Side-chain recognition between a nanobody and HMG-CoA reductase

The target was hydroxymethylglutaryl-CoA reductase from an Anaerolineae bacterium, possibly a single domain of the enzyme. The site consisted mostly of loops, bringing together the N-terminal segment, a patch of nonpolar side chains and a partly charged stretch near the C-terminus.

Target sequence: MSSTPVSILSKFYEQDSLHNTDDGFELVFRNRLAPTTLIGVGPLTIDGEQYSGEQVVIQLERPREGHSRPPTPIVRTAEQISDEKRVSFGVNVIARVAVSGPQLSPGPYRVALALRTKEVGDITVTADDEIVAEP

Starting nanobody sequence: QVQLVESGGGLVQPGGSLRLSCAASGFTLSRALSSWVRQAPGEGFEWVSSITPDGDITDGDSAKGRFTTSRDDAKNTLYLQMSNLQPEDTGVYYCATIFHDDSGYALLSWGQGTQVTVSS

Here is the predicted structure of the unmutated complex.
């Protein structure tokens, strides 16, 4: 059985995007499947450790197209996204997810982001990535 | 038991038409978020169109004006009617769905694809 190009859920994750920042760490997702409406975000799980609420900041942005200046990104904490405060998550929109907290040690990680959507309910995007050791 | 089977691909000349089908079993398409995506040889996936459970359709740039997405709930089948096909439309076309199983878990299902080849 040949594998299809495969695990669409991992394709919603930008491989090699997991990295440490000054205030914690960051990773990137991209909507490649269908326009959706977010009515909840989180928890983000990294090897079993969960992050949610105000420590998780989601920045939604579109890639630059030619000379056009991209729209101003939408920035929300996970706590700020709810059924009452919905956020559009269109196709090719990048979700840059930043977490405040301790940095991650170098090594492999299993990541999972829970999303609540109006259109199809709750989904979880999973992938494997790593924090690369500095030379 | 969950299965998506694409069909209807083939070889056509430029300007030709094809209707692709995606037959679903093991879940109900009218409760799923569904998309057509395609992949040319050696390239990444390109989103073609989507349809929500409520029947709202959104088309990507490649589909606007030429392709029409529809869903037949009685047959549990998704369709892509393609017209005015050009060599750039060559690739494998997949249907992909997000739906919830009987236990409430969201699943992503992806068919094996159907080949569309546009050449003279």
């Amino acid at each position: 059985m040949s594998s299809t190009p495969v695990s669409i859920l991992s394709k919603f994750y930008e491989q090699d995007s997991l990295h440490n920042t000054d205030d914690g760490f960051e990773l990137v997702f991209r909507n490649r499947l269908a326009p959706t409406t977010l009515i909840g975000v989180g928890p983000l799980t990294i090897d079993g450790e969960q992050y949610s609420g105000e420590q998780v900041v989601i920045q939604l942005e579109r890639p630059r197209e030619g000379h056009s200046r991209p729209p101003t990104p939408i920035v929300r904490t996970a706590e700020q996204i709810s059924d009452e405060k919905r956020v559009s998550f269109g196709v090719n929109v990048i979700a840059r997810v930043a977490v405040s907290g301790p940095q991650l040690s170098p090594g492999p990680y299993r990541v999972a982001l829970a999303l609540r959507t109006k259109e199809v309910g709750d989904i979880t995007v999973t992938a494997d990535d790593e924090i690369v050791a500095e030379p | 038991q969950v299965q998506l089977v694409e069909s209807g691909g083939g070889l056509v000349q430029p300007g030709g038409s094809l209707r692709l089908s995606c037959a679903a079993s093991g879940f109900t398409l009218s409760r799923a978020l569904s998309s057509w995506v395609r992949q040319a040889p050696g390239e990444g996936f390109e989103w073609v169109s989507s349809i929500t459970p409520d029947g709202d359709i959104t088309d990507g740039d490649s589909a606007k004006g030429r392709f029409t997405t529809s869903r037949d709930d009685a047959k549990n089948t998704l369709y892509l009617q393609m017209s005015n096909l050009q060599p750039e439309d060559t690739g494998v076309y997949y249907c992909a769905t997000i739906f919830h199983d009987d236990s409430g878990y969201a699943l992503l299902s992806w068919g094996q694809g159907t080949q569309v080849t546009v050449s003279s």

Residues were numbered sequentially along each chain, without an antibody numbering scheme. Every structure and binding outcome described here was computed rather than measured.

The first variant carried P53H in CDR2, where the binder's proline rested against target Glu119. It ranked lower than the starting design. No reliable binding pose emerged, so the contacts offered no explanation.

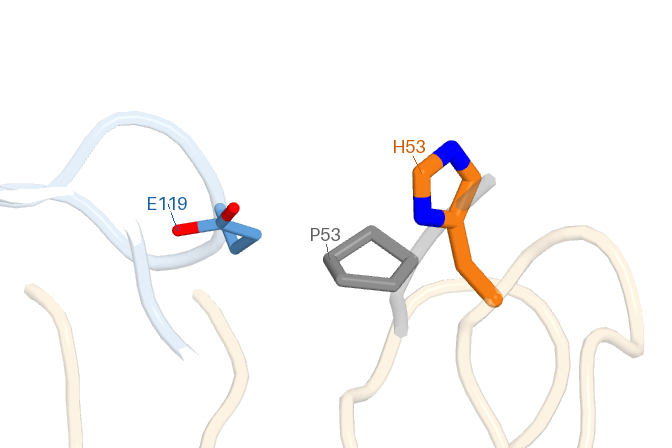
P53H near target Glu119, with the old side chain in gray, the new one in orange and the target in blue. Each close-up shows one of several predicted models, with close polar atoms joined by dashes; the text goes by what most predictions agree on, which may be fewer bonds.

P53I replaced the same proline beside target Glu119 with a branched, nonpolar residue. Computed binding went down. The complex could not be modelled with confidence, leaving open whether added bulk or the loss of proline's rigidity was responsible.

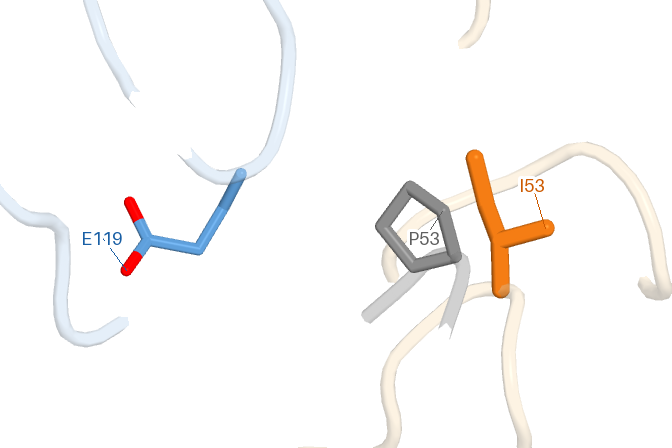
P53I beside target Glu119.

L33F enlarged the binder's Leu33, a CDR1 residue lying against target Ala34 and Val120. The substitution was predicted to be deleterious. Phenylalanine kept both partners and reached the target's own Leu33, but the binder shifted. Its framework gained contacts, while its His100 lost a hydrogen bond to the backbone of target Val120 and its Thr58 left target Pro35. The ring probably fitted only at the expense of other interactions.

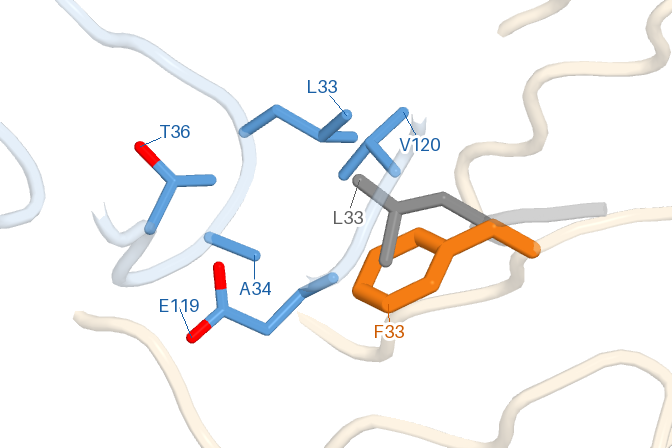
L33F among target Leu33, Ala34, Thr36, Glu119 and Val120.

In S35T+I98M, the original CDR1 serine touched target Leu33 and hydrogen-bonded to its backbone, and the CDR3 isoleucine contacted target Leu33 and Val120. The pair was expected to hurt binding. Threonine preserved the serine's interactions, whereas methionine kept Val120 but exchanged Leu33 for target Phe12 and Ile123. A flexible chain may have suited this patch less than a branched one, though neither substitution was tested alone.

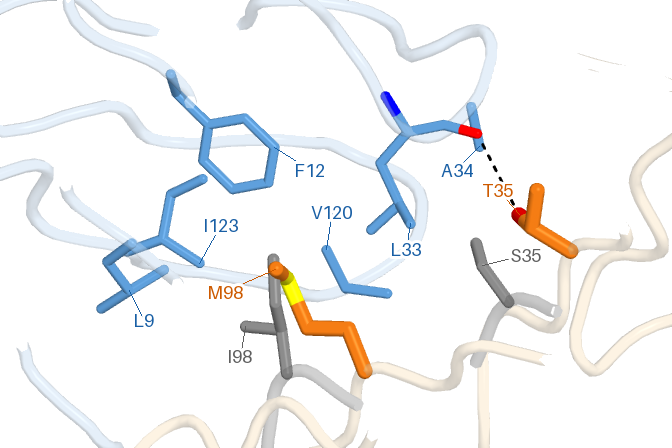
S35T+I98M with target Leu9, Phe12, Leu33, Ala34, Val120 and Ile123.

S35N changed only the serine bonded to the backbone of target Leu33. Computed binding went up, and this variant replaced the start as the best design so far. Asparagine still touched Leu33 but made no hydrogen bond to it. The pose shifted, moving binder Leu33 from target Ala34 to Glu119 and bringing binder Trp47 onto Ala34. The gain plausibly came from this resettling of the interface.

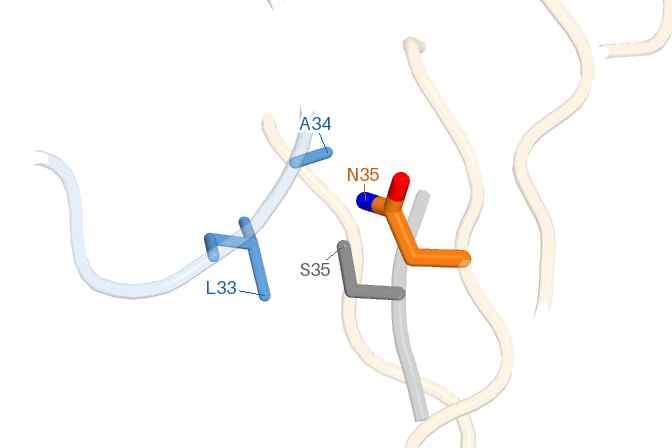
S35N next to target Leu33 and Ala34.

A106F+S109A altered two CDR3 residues of that design: Ala106, which lay against target Ile123, and Ser109, which grazed target Thr4 and Val6. The variant ranked far lower and had no dependable pose. A phenyl ring may have overfilled the space of a methyl group, but removal of the serine hydroxyl could also have contributed.

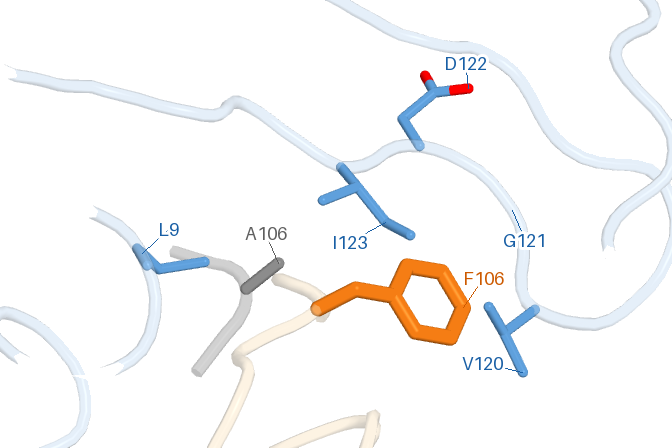
A106F with target Leu9 and Val120 through Ile123.

N35R+L107Y replaced the binder's Asn35, in contact with target Leu33, and its CDR3 Leu107, in contact with target Val6. The combination was predicted to be strongly deleterious, and the binder could not be placed reliably. Both new side chains were larger and more polar, a likely mismatch with their aliphatic partners, although their effects could not be separated.

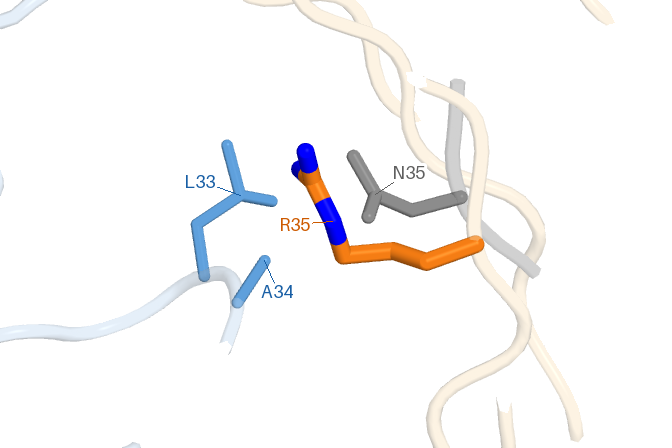
N35R beside target Leu33 and Ala34.

P53H was next made in the S35N design, where the proline only brushed target Glu119. Computed binding fell sharply. With no trustworthy pose to inspect, the cause remained unclear.

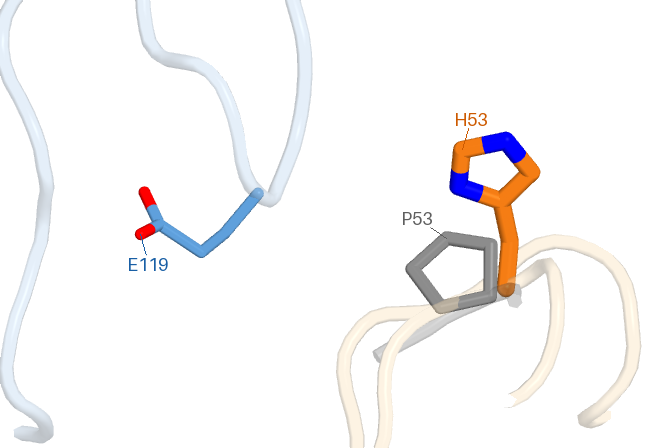
P53H near target Glu119.

T52D+L108I changed the binder's CDR2 Thr52, which touched target Glu119, and its CDR3 Leu108, which touched target Leu9 and Phe12. The pair was predicted to be beneficial and joined S35N in the best design so far. Asp52 stayed against Glu119. Ile108 kept Leu9, gave up Phe12 and formed a main-chain hydrogen bond with the backbone of target Ser7, while binder Trp110 gained contact with target Leu33. Beta-branched residues favor an extended backbone, which may have encouraged the new bond, but the gain could not be assigned to either substitution.

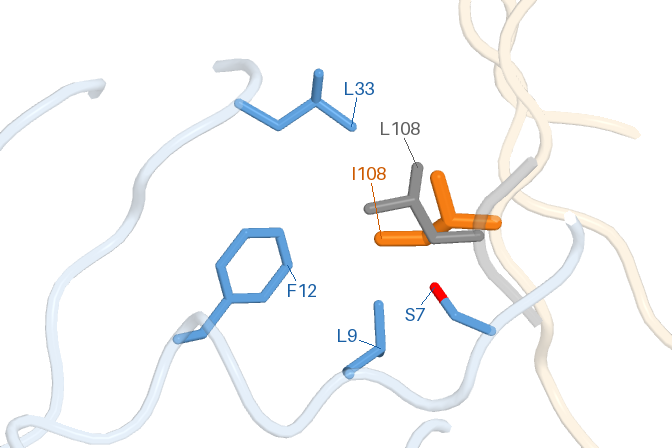
L108I with target Ser7, Leu9, Phe12 and Leu33.

S109I replaced a binder serine that by now hydrogen-bonded to the backbone of target Pro5. It was expected to hurt binding severely. Isoleucine made only glancing contact with Pro5, and binder Trp47 and His100 lost their packing against target Leu33 and Val120, respectively. The hydroxyl had probably helped hold the target's N-terminal segment in a way that a hydrocarbon could not.

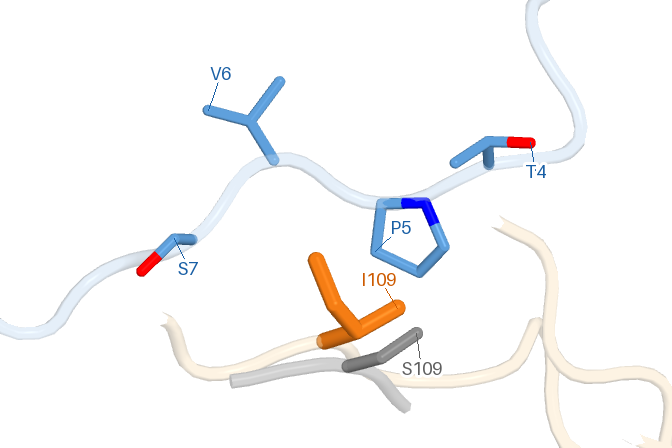
S109I alongside target Thr4, Pro5, Val6 and Ser7.

S109E exchanged the same serine, bonded to target Pro5, for a longer acidic residue. This variant ranked lower. Glutamate found no stable partner, and neighboring Ile108 lost its bond to target Ser7 while gaining contact with target Ile8. Like isoleucine, a charged glutamate has no side-chain donor for a backbone carbonyl, so both results suggested a need for a small hydrogen-bond donor.

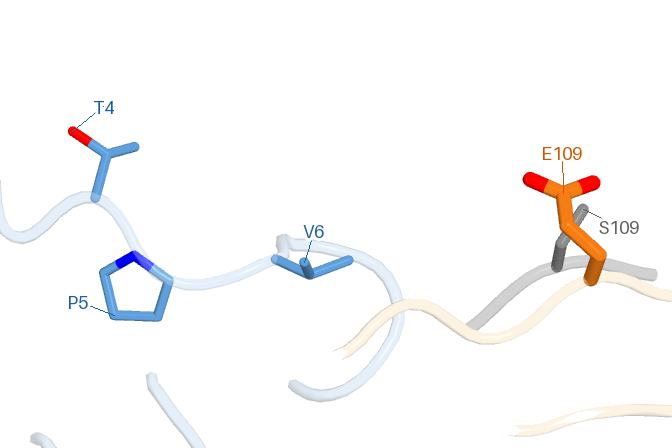
S109E alongside target Thr4, Pro5 and Val6.

L33R put a positive charge where binder Leu33 lay against target Glu119 and Val120. Computed binding dropped steeply, and no convincing pose was found. Despite the nearby acid, the position seemed to call for moderate size and nonpolar packing, in keeping with the earlier phenylalanine result.

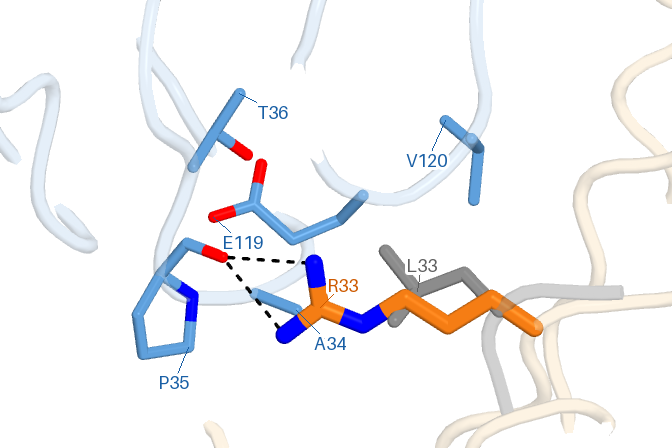
L33R among target Ala34, Pro35, Thr36, Glu119 and Val120.

D54W+I98L replaced the binder's CDR2 Asp54, at the edge of contact with target Lys118, and its Ile98, seated on target Leu33 and Val120. The variant ranked far lower, with no well-defined complex. Trading an acid near lysine for a bulky ring could have been costly, as could altered branching at position 98; the two possibilities were not distinguished.

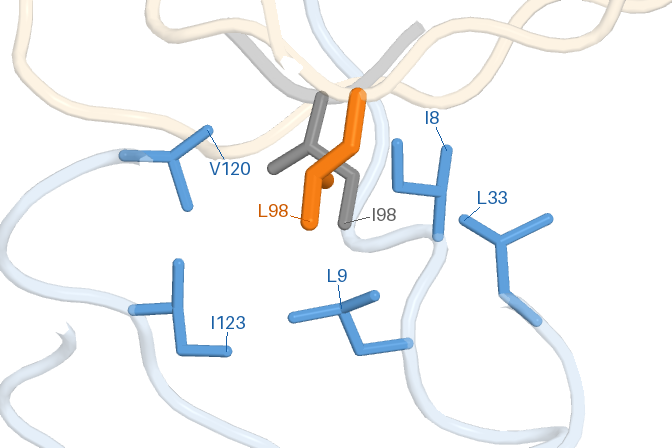
I98L with target Ile8, Leu9, Leu33, Val120 and Ile123.

H100N shortened a CDR3 histidine that leaned on target Val120 and hydrogen-bonded to the backbone of target Asp122. The predicted effect was strongly deleterious. Asparagine bonded to the Val120 backbone instead, and the pose moved. Binder Leu33 lost Val120, binder Ile108 lost its bond to target Ser7, and binder Asp52 approached the like-charged target Glu119. The imidazole apparently helped position the binder by combining packing with a well-placed hydrogen bond.

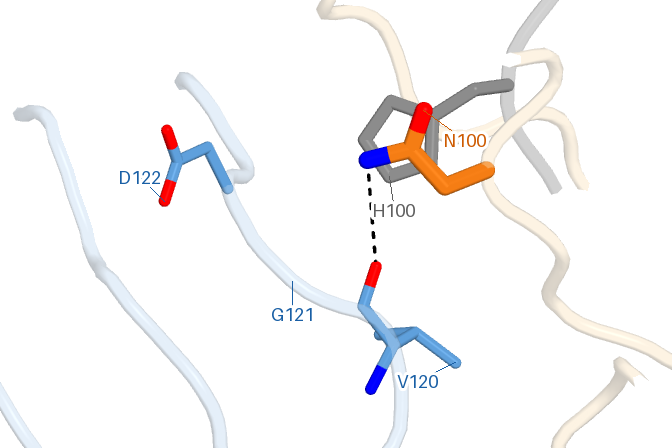
H100N against target Val120, Gly121 and Asp122.

P53H was then made in the S35N+T52D+L108I design, where the proline still scarcely reached target Glu119. Computed binding went up, making this the best design so far. His53 hydrogen-bonded to the backbone of target Lys118, paired its main chain with that of Glu119, and nestled against Glu119 and Val120. Only T52D+L108I distinguished this background from the previous one given P53H, so that pair, perhaps through the adjacent Asp52, probably let the histidine settle against the target loop.

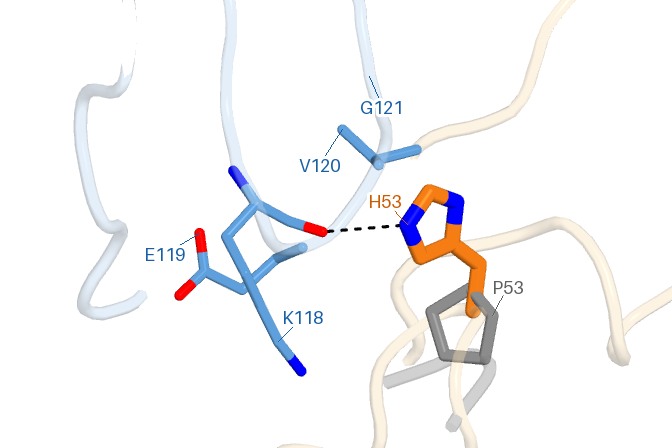
P53H with target Lys118, Glu119, Val120 and Gly121.

I108Q placed a polar side chain where binder Ile108 touched target Leu9 and shared a backbone hydrogen bond with target Ser7. It was predicted to be neutral and was not carried forward. Glutamine retained both interactions, although binder Asn35 lost contact with target Leu33. Beta-branching was therefore not required for the bond, and the main chain may have mattered more here than the side chain.

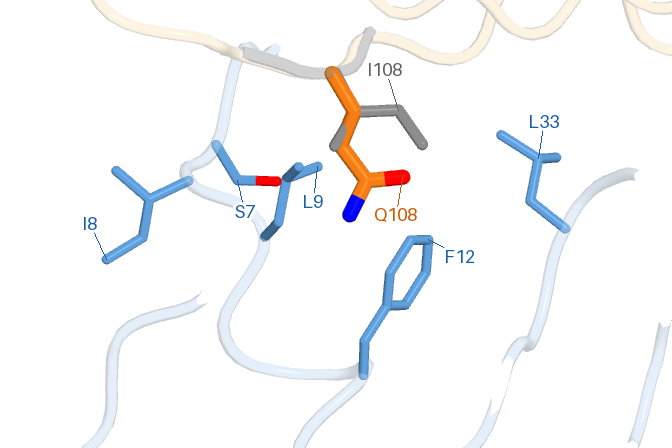
I108Q with target Ser7, Ile8, Leu9, Phe12 and Leu33.

The best design overall was S35N+T52D+P53H+L108I. It ranked far higher than the starting nanobody, and its interface was predicted with confidence.

Final sequence: QVQLVESGGGLVQPGGSLRLSCAASGFTLSRALSNWVRQAPGEGFEWVSSIDHDGDITDGDSAKGRFTTSRDDAKNTLYLQMSNLQPEDTGVYYCATIFHDDSGYALISWGQGTQVTVSS

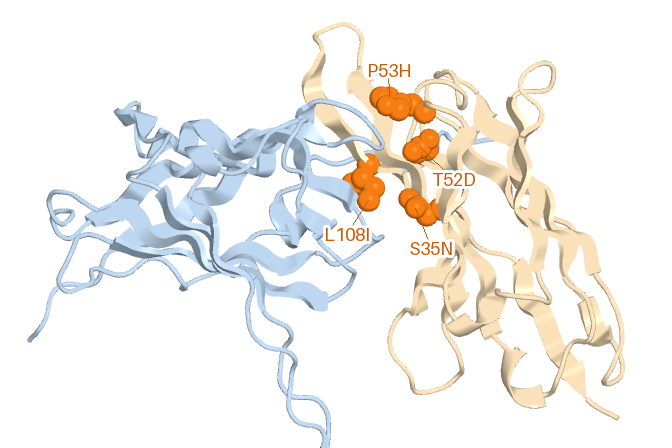
The whole final complex, with the target in pale blue, the binder in pale orange and the substituted side chains as orange spheres.

Taken together, the predictions favored a binder that engaged three parts of this target. On the nonpolar patch, binder Ile98 covered target Leu9, Leu33 and Val120, flanked by binder Leu33, Asn35 and Ala106, while framework Trp47 lay on target Ala34, Pro35 and Val91. Medium-sized aliphatic residues at binder positions 33 and 98 and a compact, uncharged amide at 35 appeared to suit this surface.

Along the target's N-terminal segment, the predictions favored hydrogen bonds to the backbone, from a small donor at binder position 109 and from the main chain at 108, where isoleucine and glutamine served about equally. Binder Leu107 added nonpolar contact with target Val6 and Ile8. At the target stretch from Lys118 to Asp122, histidines at binder positions 53 and 100 each combined packing with bonds to the backbone, although His53 was favored only once T52D+L108I was present. In the final model, binder Asp52, Asp54 and Asp56 also formed salt bridges with target Lys118, none of them tested in isolation.

The predictions argued against an aromatic or long charged residue at binder position 33 and against giving up His100 or the Ser109 hydroxyl. Less certainly, because each came with a second substitution, they also disfavored replacing Ile98 and placing bulky residues at binder positions 35, 54, 106 and 107.